# Designing a minibinder against ribosomal protein uL22

A phenylalanine projects from a helix of the target, bacterial large ribosomal subunit protein uL22, offering a broad nonpolar ring near a group of acidic side chains. A 75-residue minibinder is modelled against this site. All structures and outcomes here are computed rather than measured, so every verdict on binding is a prediction.

Target sequence: MEKKALLKYTKIGPRKARRIADQIRKKTVDQALFFLGAMKNRQKAIEPIEKTLKSAVANLAVEQPNIDTEKLFVKEVLVDGGPMQKRIRPRAQGRAYSRLKRTSHITIIISD

Starting binder: DEEEEEVIKEYRKLFKKKKDLYKDLKELIEKEGGVPISPSTIKTLIFIFKRKLAQGYSPEEAIKKILKLVRDFDQ

Computed backbone of the complex, before any changes:
Amino acid sequence: MEKKALLKYTKIGPRKARRIADQIRKKTVDQALFFLGAMKNRQKAIEPIEKTLKSAVANLAVEQPNIDTEKLFVKEVLVDGGPMQKRIRPRAQGRAYSRLKRTSHITIIISD
Amino acid sequence: DEEEEEVIKEYRKLFKKKKDLYKDLKELIEKEGGVPISPSTIKTLIFIFKRKLAQGYSPEEAIKKILKLVRDFDQ
Repeated sequence: MEKKALLKYTKIGPRKARRIADQIRKKTVDQALFFLGAMKNRQKAIEPIEKTLKSAVANLAVEQPNIDTEKLFVKEVLVDGGPMQKRIRPRAQGRAYSRLKRTSHITIIISD
Repeated sequence: DEEEEEVIKEYRKLFKKKKDLYKDLKELIEKEGGVPISPSTIKTLIFIFKRKLAQGYSPEEAIKKILKLVRDFDQ
């Protein structure tokens, strides 16, 4: 049984997202959630990923009440580059230059 | 582990009194782990704990599994 969760247009650059993905890939859902919760204060970019994983686990548990969540693991974490977002921020001390911010699409697949 | 079983028995008594789960779990884990646990980590462990209860594990079994998760992470 697999559950796919997609996080589109997240404001996390693909390079950083891939580093986070590497830390949770092939771990049990419990281990991955613990890692994300422990690291969230150091990297705010982790919070959307943690929320997505929590929702996937909760939704799967509702859909399959008999599933053993102890055996759920992160089978795949796929990171695709998303569109760049134009960001304009005026600064009090000078003109802000227009900046492009990279986004990512992150796909998390959990399986038993 | 005699100390782990004693802690689990103490938690069983507190759980029956409908104590604040966040505070009780935080105190238990910090006592057993010997290090402070951040609020974000405790909230995530509470999520995991509730999932284990919904799966049908007893509070004692769920706490034992959470303590193992915390212990294994530090190694």

That phenylalanine is target Phe34, and the binder's third and fourth helices gather around it. Each variant makes one or more replacements in the incumbent, the best binder so far.

## Leucine in place of Ile37

Binder Ile37 lies in a loop, without lasting target contact. The variant ranks about the same. Leucine makes no steady contact either, which may explain the indifference.

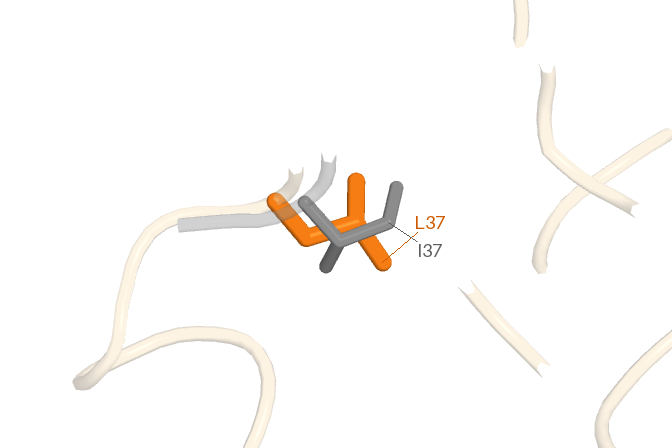
Leucine in place of Ile37, old side chain gray and new orange, with no target residue (otherwise blue) near enough to draw. Here and below, any dashes link polar atoms that lie close in one sampled model; the text goes by what most predictions agree on, which may be fewer bonds.

## Lysine in place of Tyr57

Tyr57, in another binder loop, rests against target Glu70. The predicted effect is neutral. Lysine keeps that contact and adds a salt bridge, whose benefit may be offset by the cost of stripping water from the charges.

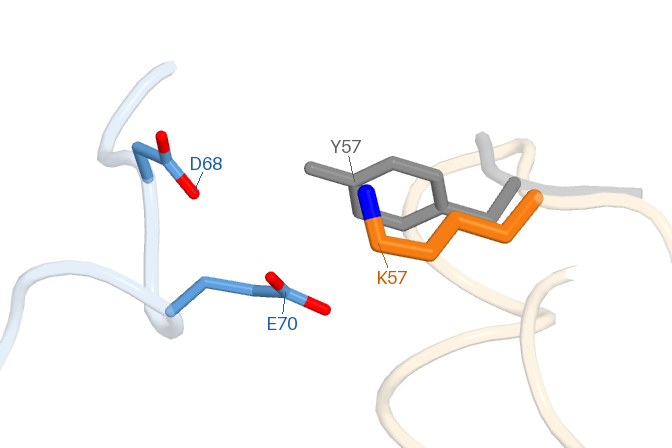
Lysine in place of Tyr57, beside target Asp68 and Glu70.

## Glutamate in place of Ile48, isoleucine in place of Gln55

On the binder's third helix, Ile48 touches target Asp30 and Leu33, while Gln55 hydrogen-bonds to the target backbone at Ile67 and Thr69. The pair ranks worse.

Glu48 hydrogen-bonds to target Thr69, Ile55 meets target Asn66 and Asp68, and binder Phe47 loses its packing. Trading nonpolar contact for a negative charge near acidic residues is plausibly costly, though neither replacement is tested alone.

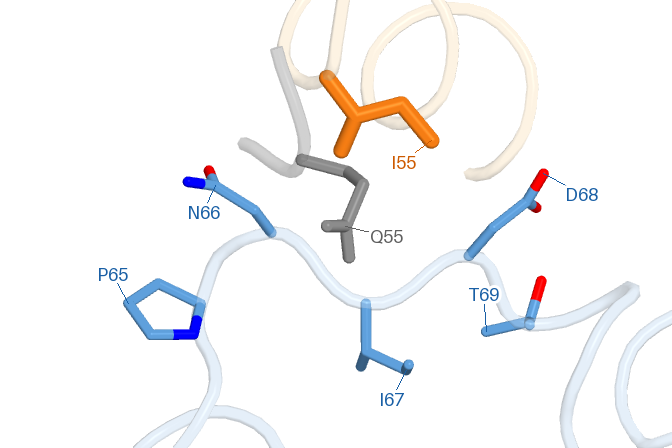
Isoleucine in place of Gln55, beside target Pro65 through Thr69.

## Arginine in place of Lys52

From the third helix, Lys52 forms salt bridges with target Asp30 and Glu70. The replacement is computed to be unfavorable. Arginine keeps the Asp30 bridge and hydrogen-bonds to target Thr69, but merely touches Glu70. Its bulkier tip apparently fits between the acids less well.

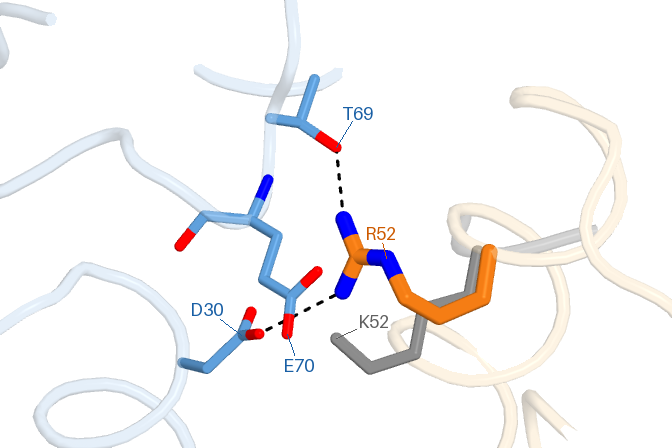
Arginine in place of Lys52, with target Asp30, Thr69 and Glu70.

## Methionine in place of Leu45, proline in place of Lys52, lysine in place of Leu69

Leu45 (third helix) and Leu69 (fourth) both touch target Phe34, while Lys52 bridges the acids. This variant ranks far worse, and the binder cannot be reliably placed. Proline may disrupt the helix and lysine brings charge to a nonpolar patch, but the effects cannot be separated.

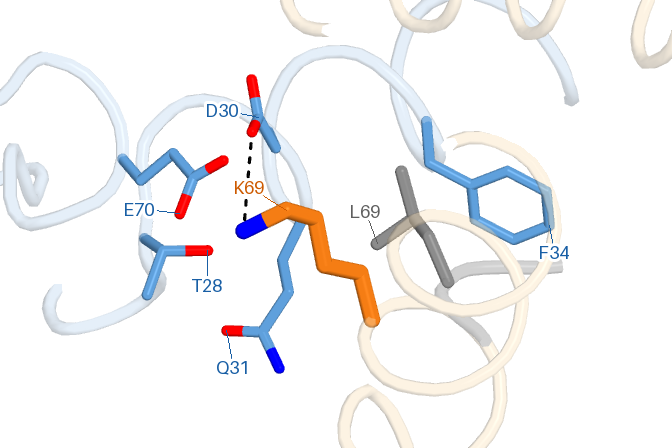
Lysine in place of Leu69, near target Asp30, Gln31 and Phe34.

## Tyrosine in place of Lys65

Lys65, on the fourth helix, makes a salt bridge with target Glu70. The predicted effect is negative. The docked arrangement becomes uncertain, so tyrosine's contacts are unknown; losing the charge pair is a likely cause.

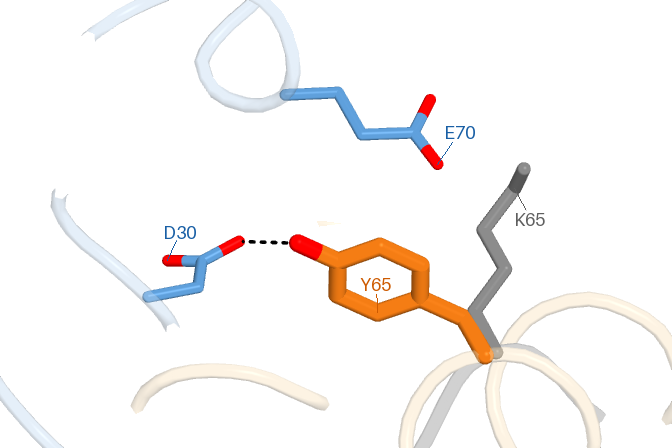
Tyrosine in place of Lys65, near target Asp30 and Glu70.

## Leucine in place of Phe47, tyrosine in place of Lys65, phenylalanine in place of Leu69

Third-helix Phe47 lies against target Leu33 and Lys54, Lys65 pairs with target Glu70, and Leu69 covers target Asp30, Gln31 and Phe34. The combination is computed to be strongly unfavorable, with no trustworthy bound structure. It fares worse than Tyr65 alone, suggesting further harm from one or both of the other replacements.

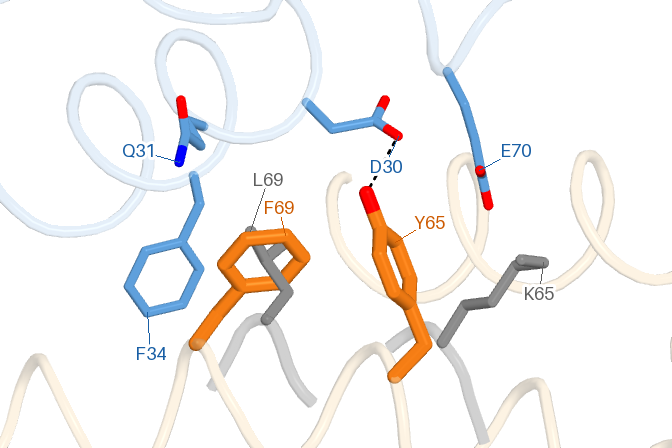
Phenylalanine in place of Leu69 and tyrosine in place of Lys65, near target Asp30, Gln31, Phe34 and Glu70.

## Asparagine in place of Leu69

Here only Leu69 changes, where it meets target Asp30, Gln31 and Phe34. The variant ranks worse. Asparagine hydrogen-bonds to the Asp30 backbone and still touches Gln31, but leaves Phe34, and binder Lys65 loses its salt bridge. The polar bond seems a poor substitute for covering the ring.

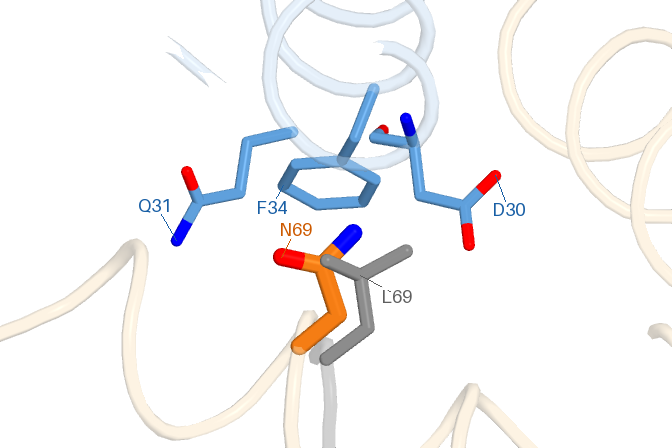
Asparagine in place of Leu69, with target Asp30, Gln31 and Phe34.

## Tyrosine in place of Ser40, arginine in place of Tyr57

Third-helix Ser40 hydrogen-bonds to the backbone of target Gly37, and Tyr57 touches target Glu70. Together the replacements have a negative predicted effect.

Tyr40 exchanges that bond for contact with target Lys40 and Asn41, while Arg57 forms salt bridges with target Asp68 and Glu70. Since lysine is tolerated at 57, suspicion falls on the bulky Tyr40, without proof.

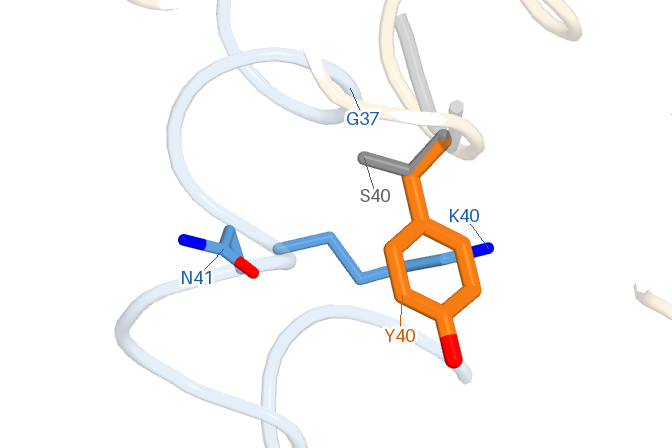
Tyrosine in place of Ser40, with target Gly37, Lys40 and Asn41.

## Leucine in place of Asp24

Asp24 sits on the binder's second helix and has no steady target partner. The variant ranks better and becomes the incumbent. Leucine also stays off the target, although binder Gln55 gains packing against target Thr69. The contacts do not clearly explain the gain.

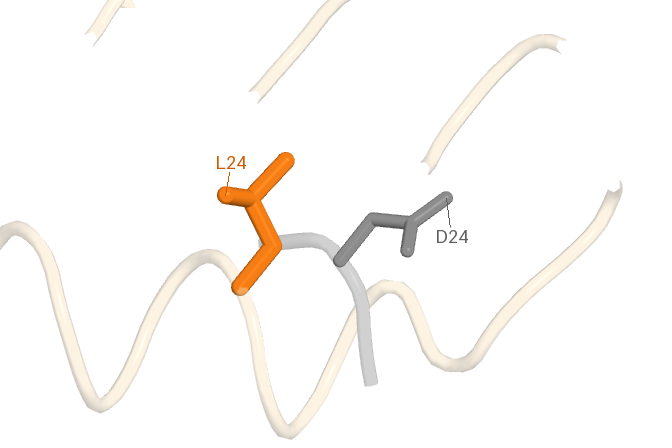
Leucine in place of Asp24, with no target residue close enough to show.

## Leucine in place of Phe47

The ring of binder Phe47 spans target Leu33 and Lys54. Replacing it is computed to be unfavorable. Leucine only grazes Lys54, and binder Ile48 loses contact with Leu33. The smaller side chain probably lacks the reach to cover this patch.

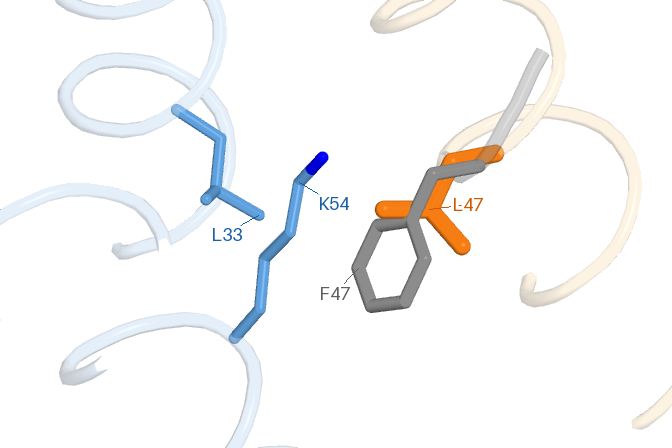
Leucine in place of Phe47, beside target Leu33 and Lys54.

## Arginine in place of Lys52, aspartate in place of Tyr57

Lys52 bridges target Asp30 and Glu70, and Tyr57 leans on the latter. The pair ranks worse. Arginine keeps only the Glu70 bridge, and aspartate finds no steady partner. Arginine alone already ranks worse in the starting binder, and the target's acids may also repel Asp57.

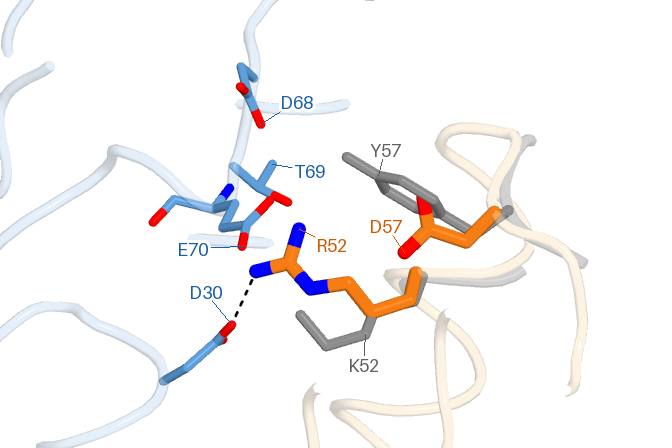
Arginine in place of Lys52 and aspartate in place of Tyr57, near target Asp30, Asp68 and Glu70.

## Isoleucine in place of Ser38, alanine in place of Gln55

Loop residue Ser38 brushes target Gly37 and Asn41, while Gln55 hydrogen-bonds to target Ile67 and Thr69. The predicted effect is positive, and both replacements carry forward.

Ile38 rests on target Asn41 and Ala55 on target Asp68. Binder Val35, Pro36 and Ser40 gain packing against target Phe34, Ala38 and Gly37, respectively. A closer fit may outweigh the lost hydrogen bonds, though neither replacement can claim the credit alone.

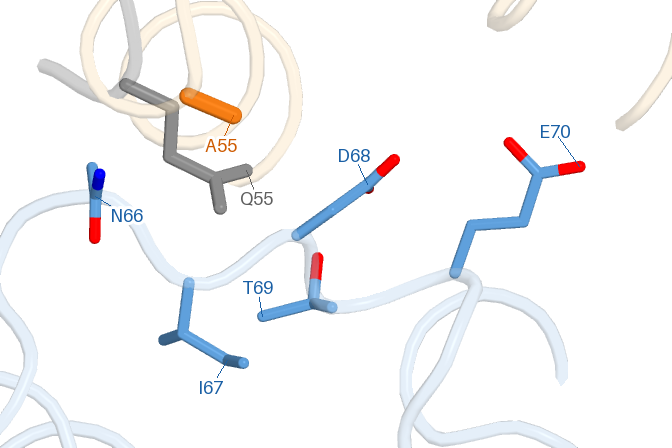
Alanine in place of Gln55, beside target Asn66 through Glu70.

## Leucine in place of Ile37, glutamine in place of Arg51 and Lys65

Ile37 still lacks a steady contact, third-helix Arg51 hydrogen-bonds to the target backbone at Pro65 and Ile67, and Lys65 pairs with target Glu70. This variant ranks far worse.

Gln51 touches target Val57 and Gln65 touches Glu70, but the backbone bonds, the salt bridge and the newly gained loop packing vanish. Removing positive charge beside an acidic surface is a likely contributor.

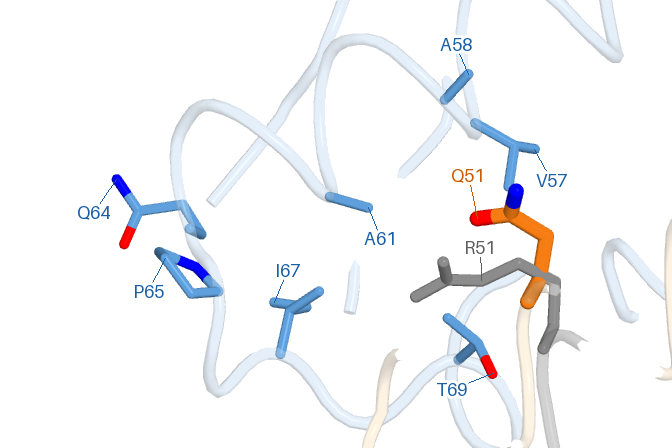
Glutamine in place of Arg51, near target Val57, Pro65, Ile67 and Thr69.

## Valine in place of Tyr57

In this incumbent, Tyr57 lies against target Asp68 and hydrogen-bonds to it. The predicted effect is negative. Valine scarcely reaches Asp68, and packing by binder Val35, Pro36 and Ser40 disappears. Tyrosine may help hold this particular arrangement.

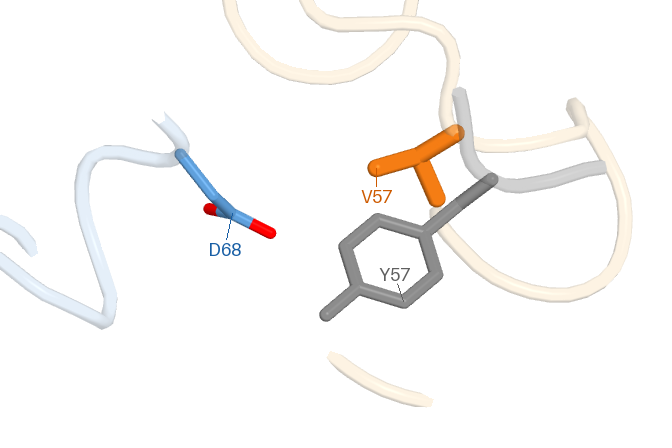
Valine in place of Tyr57, beside target Asp68.

## Alanine in place of Thr41

Third-helix Thr41 touches target Phe34 and Ala38 and hydrogen-bonds to target Gly37. The ranking is essentially unchanged, so the incumbent stays. Alanine keeps the Ala38 contact and the backbone-to-backbone bond with Gly37, which needs no hydroxyl. Binder Ile37 now reaches Phe34, perhaps offsetting lost packing.

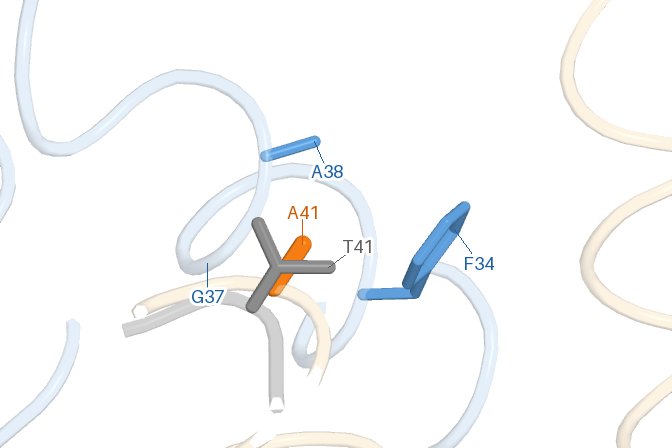
Alanine in place of Thr41, with target Phe34, Gly37 and Ala38.

## Alanine in place of Thr41 and Thr44, tyrosine in place of Asp74

Thr41 sits against target Phe34, Gly37 and Ala38. One turn along, Thr44 touches target Leu33 and hydrogen-bonds to target Glu50, while fourth-helix Asp74 has no lasting contact. The combination is computed to be favorable and becomes the incumbent.

Ala41 keeps its backbone bond, Ala44 only skims the target, and binder Tyr74 and Ile37 meet Phe34. Smaller side chains may let the helices settle together. Ala41 alone is neutral, so the gain presumably needs Ala44, Tyr74 or both.

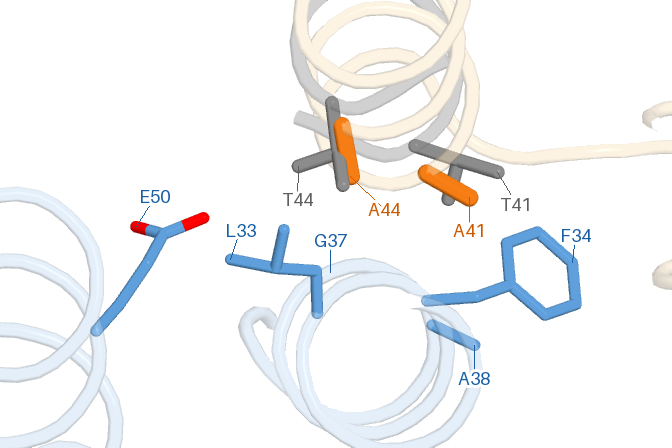
Alanine in place of Thr41 and Thr44, near target Leu33, Phe34, Gly37, Ala38 and Glu50.

## Leucine in place of Ile37, valine in place of Tyr57

Ile37 now touches target Phe34, and Tyr57 still hydrogen-bonds to target Asp68. The predicted effect is neutral, and neither replacement is kept. Leucine preserves the Phe34 contact, while valine again hardly reaches Asp68. Tyrosine's bond may matter less in this incumbent, or leucine may compensate.

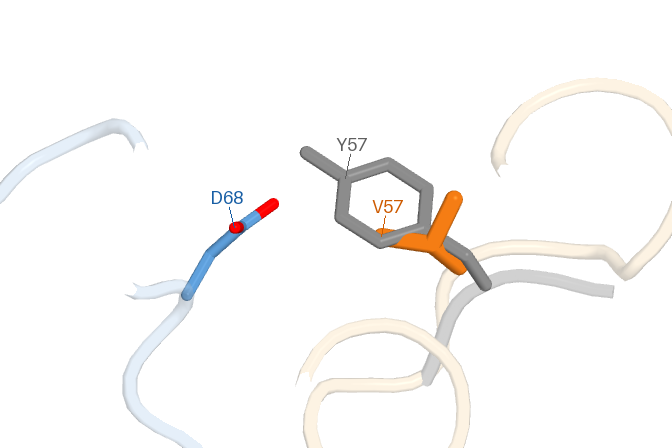
Valine in place of Tyr57, near target Asp68.

## Histidine in place of Gly33

Gly33, on the binder's second helix, makes no sustained target contact. The variant ranks better and is kept. Histidine gains no steady partner, binder Lys52 loses its bridge to target Glu70, and Tyr74 leaves target Phe34. These contacts do not account for the improvement.

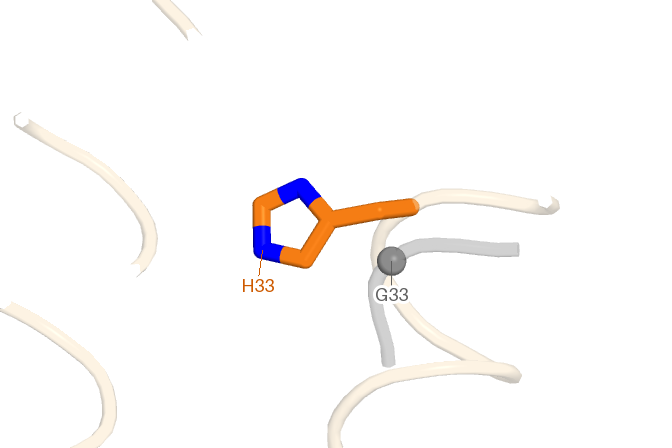
Histidine in place of Gly33, with no target residue within drawing range.

## The final design

The overall best binder: DEEEEEVIKEYRKLFKKKKDLYKLLKELIEKEHGVPIIPSAIKALIFIFKRKLAAGYSPEEAIKKILKLVRDFYQ

It carries Leu24, His33, Ile38, Ala41, Ala44, Ala55 and Tyr74. It ranks far better than the start, and its interface is predicted with confidence.

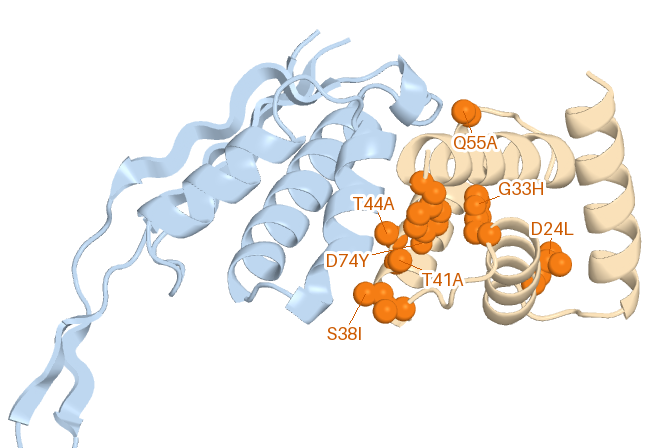
The final complex, target pale blue and binder pale orange, with side chains that differ from the start as orange spheres.

## What this target wants from a binder

The predictions favor a nonpolar cover for target Phe34, supplied by binder Ile37, Leu45, Leu69, Val70 and Phe73, with aromatic Phe47 and nonpolar Ile48 over target Leu33. Small residues at binder positions 40, 41 and 44 suit the close approach to target Gly37.

Facing target Asp30, Asp68 and Glu70, they favor lysines at binder positions 52 and 65, alongside Arg51 bonded to the target's loop backbone. Position 57 is more tolerant, depending on context. Ile38 and Ala55 are favored as a pair, and Leu24 and His33 help without steady target contact.

The predictions argue against a polar residue at 69, leucine at 47, arginine at 52 and tyrosine at 65. Less directly, combined variants warn against bulk at 40, proline within the third helix, and adding acids or removing positive charges opposite the target's acidic patch.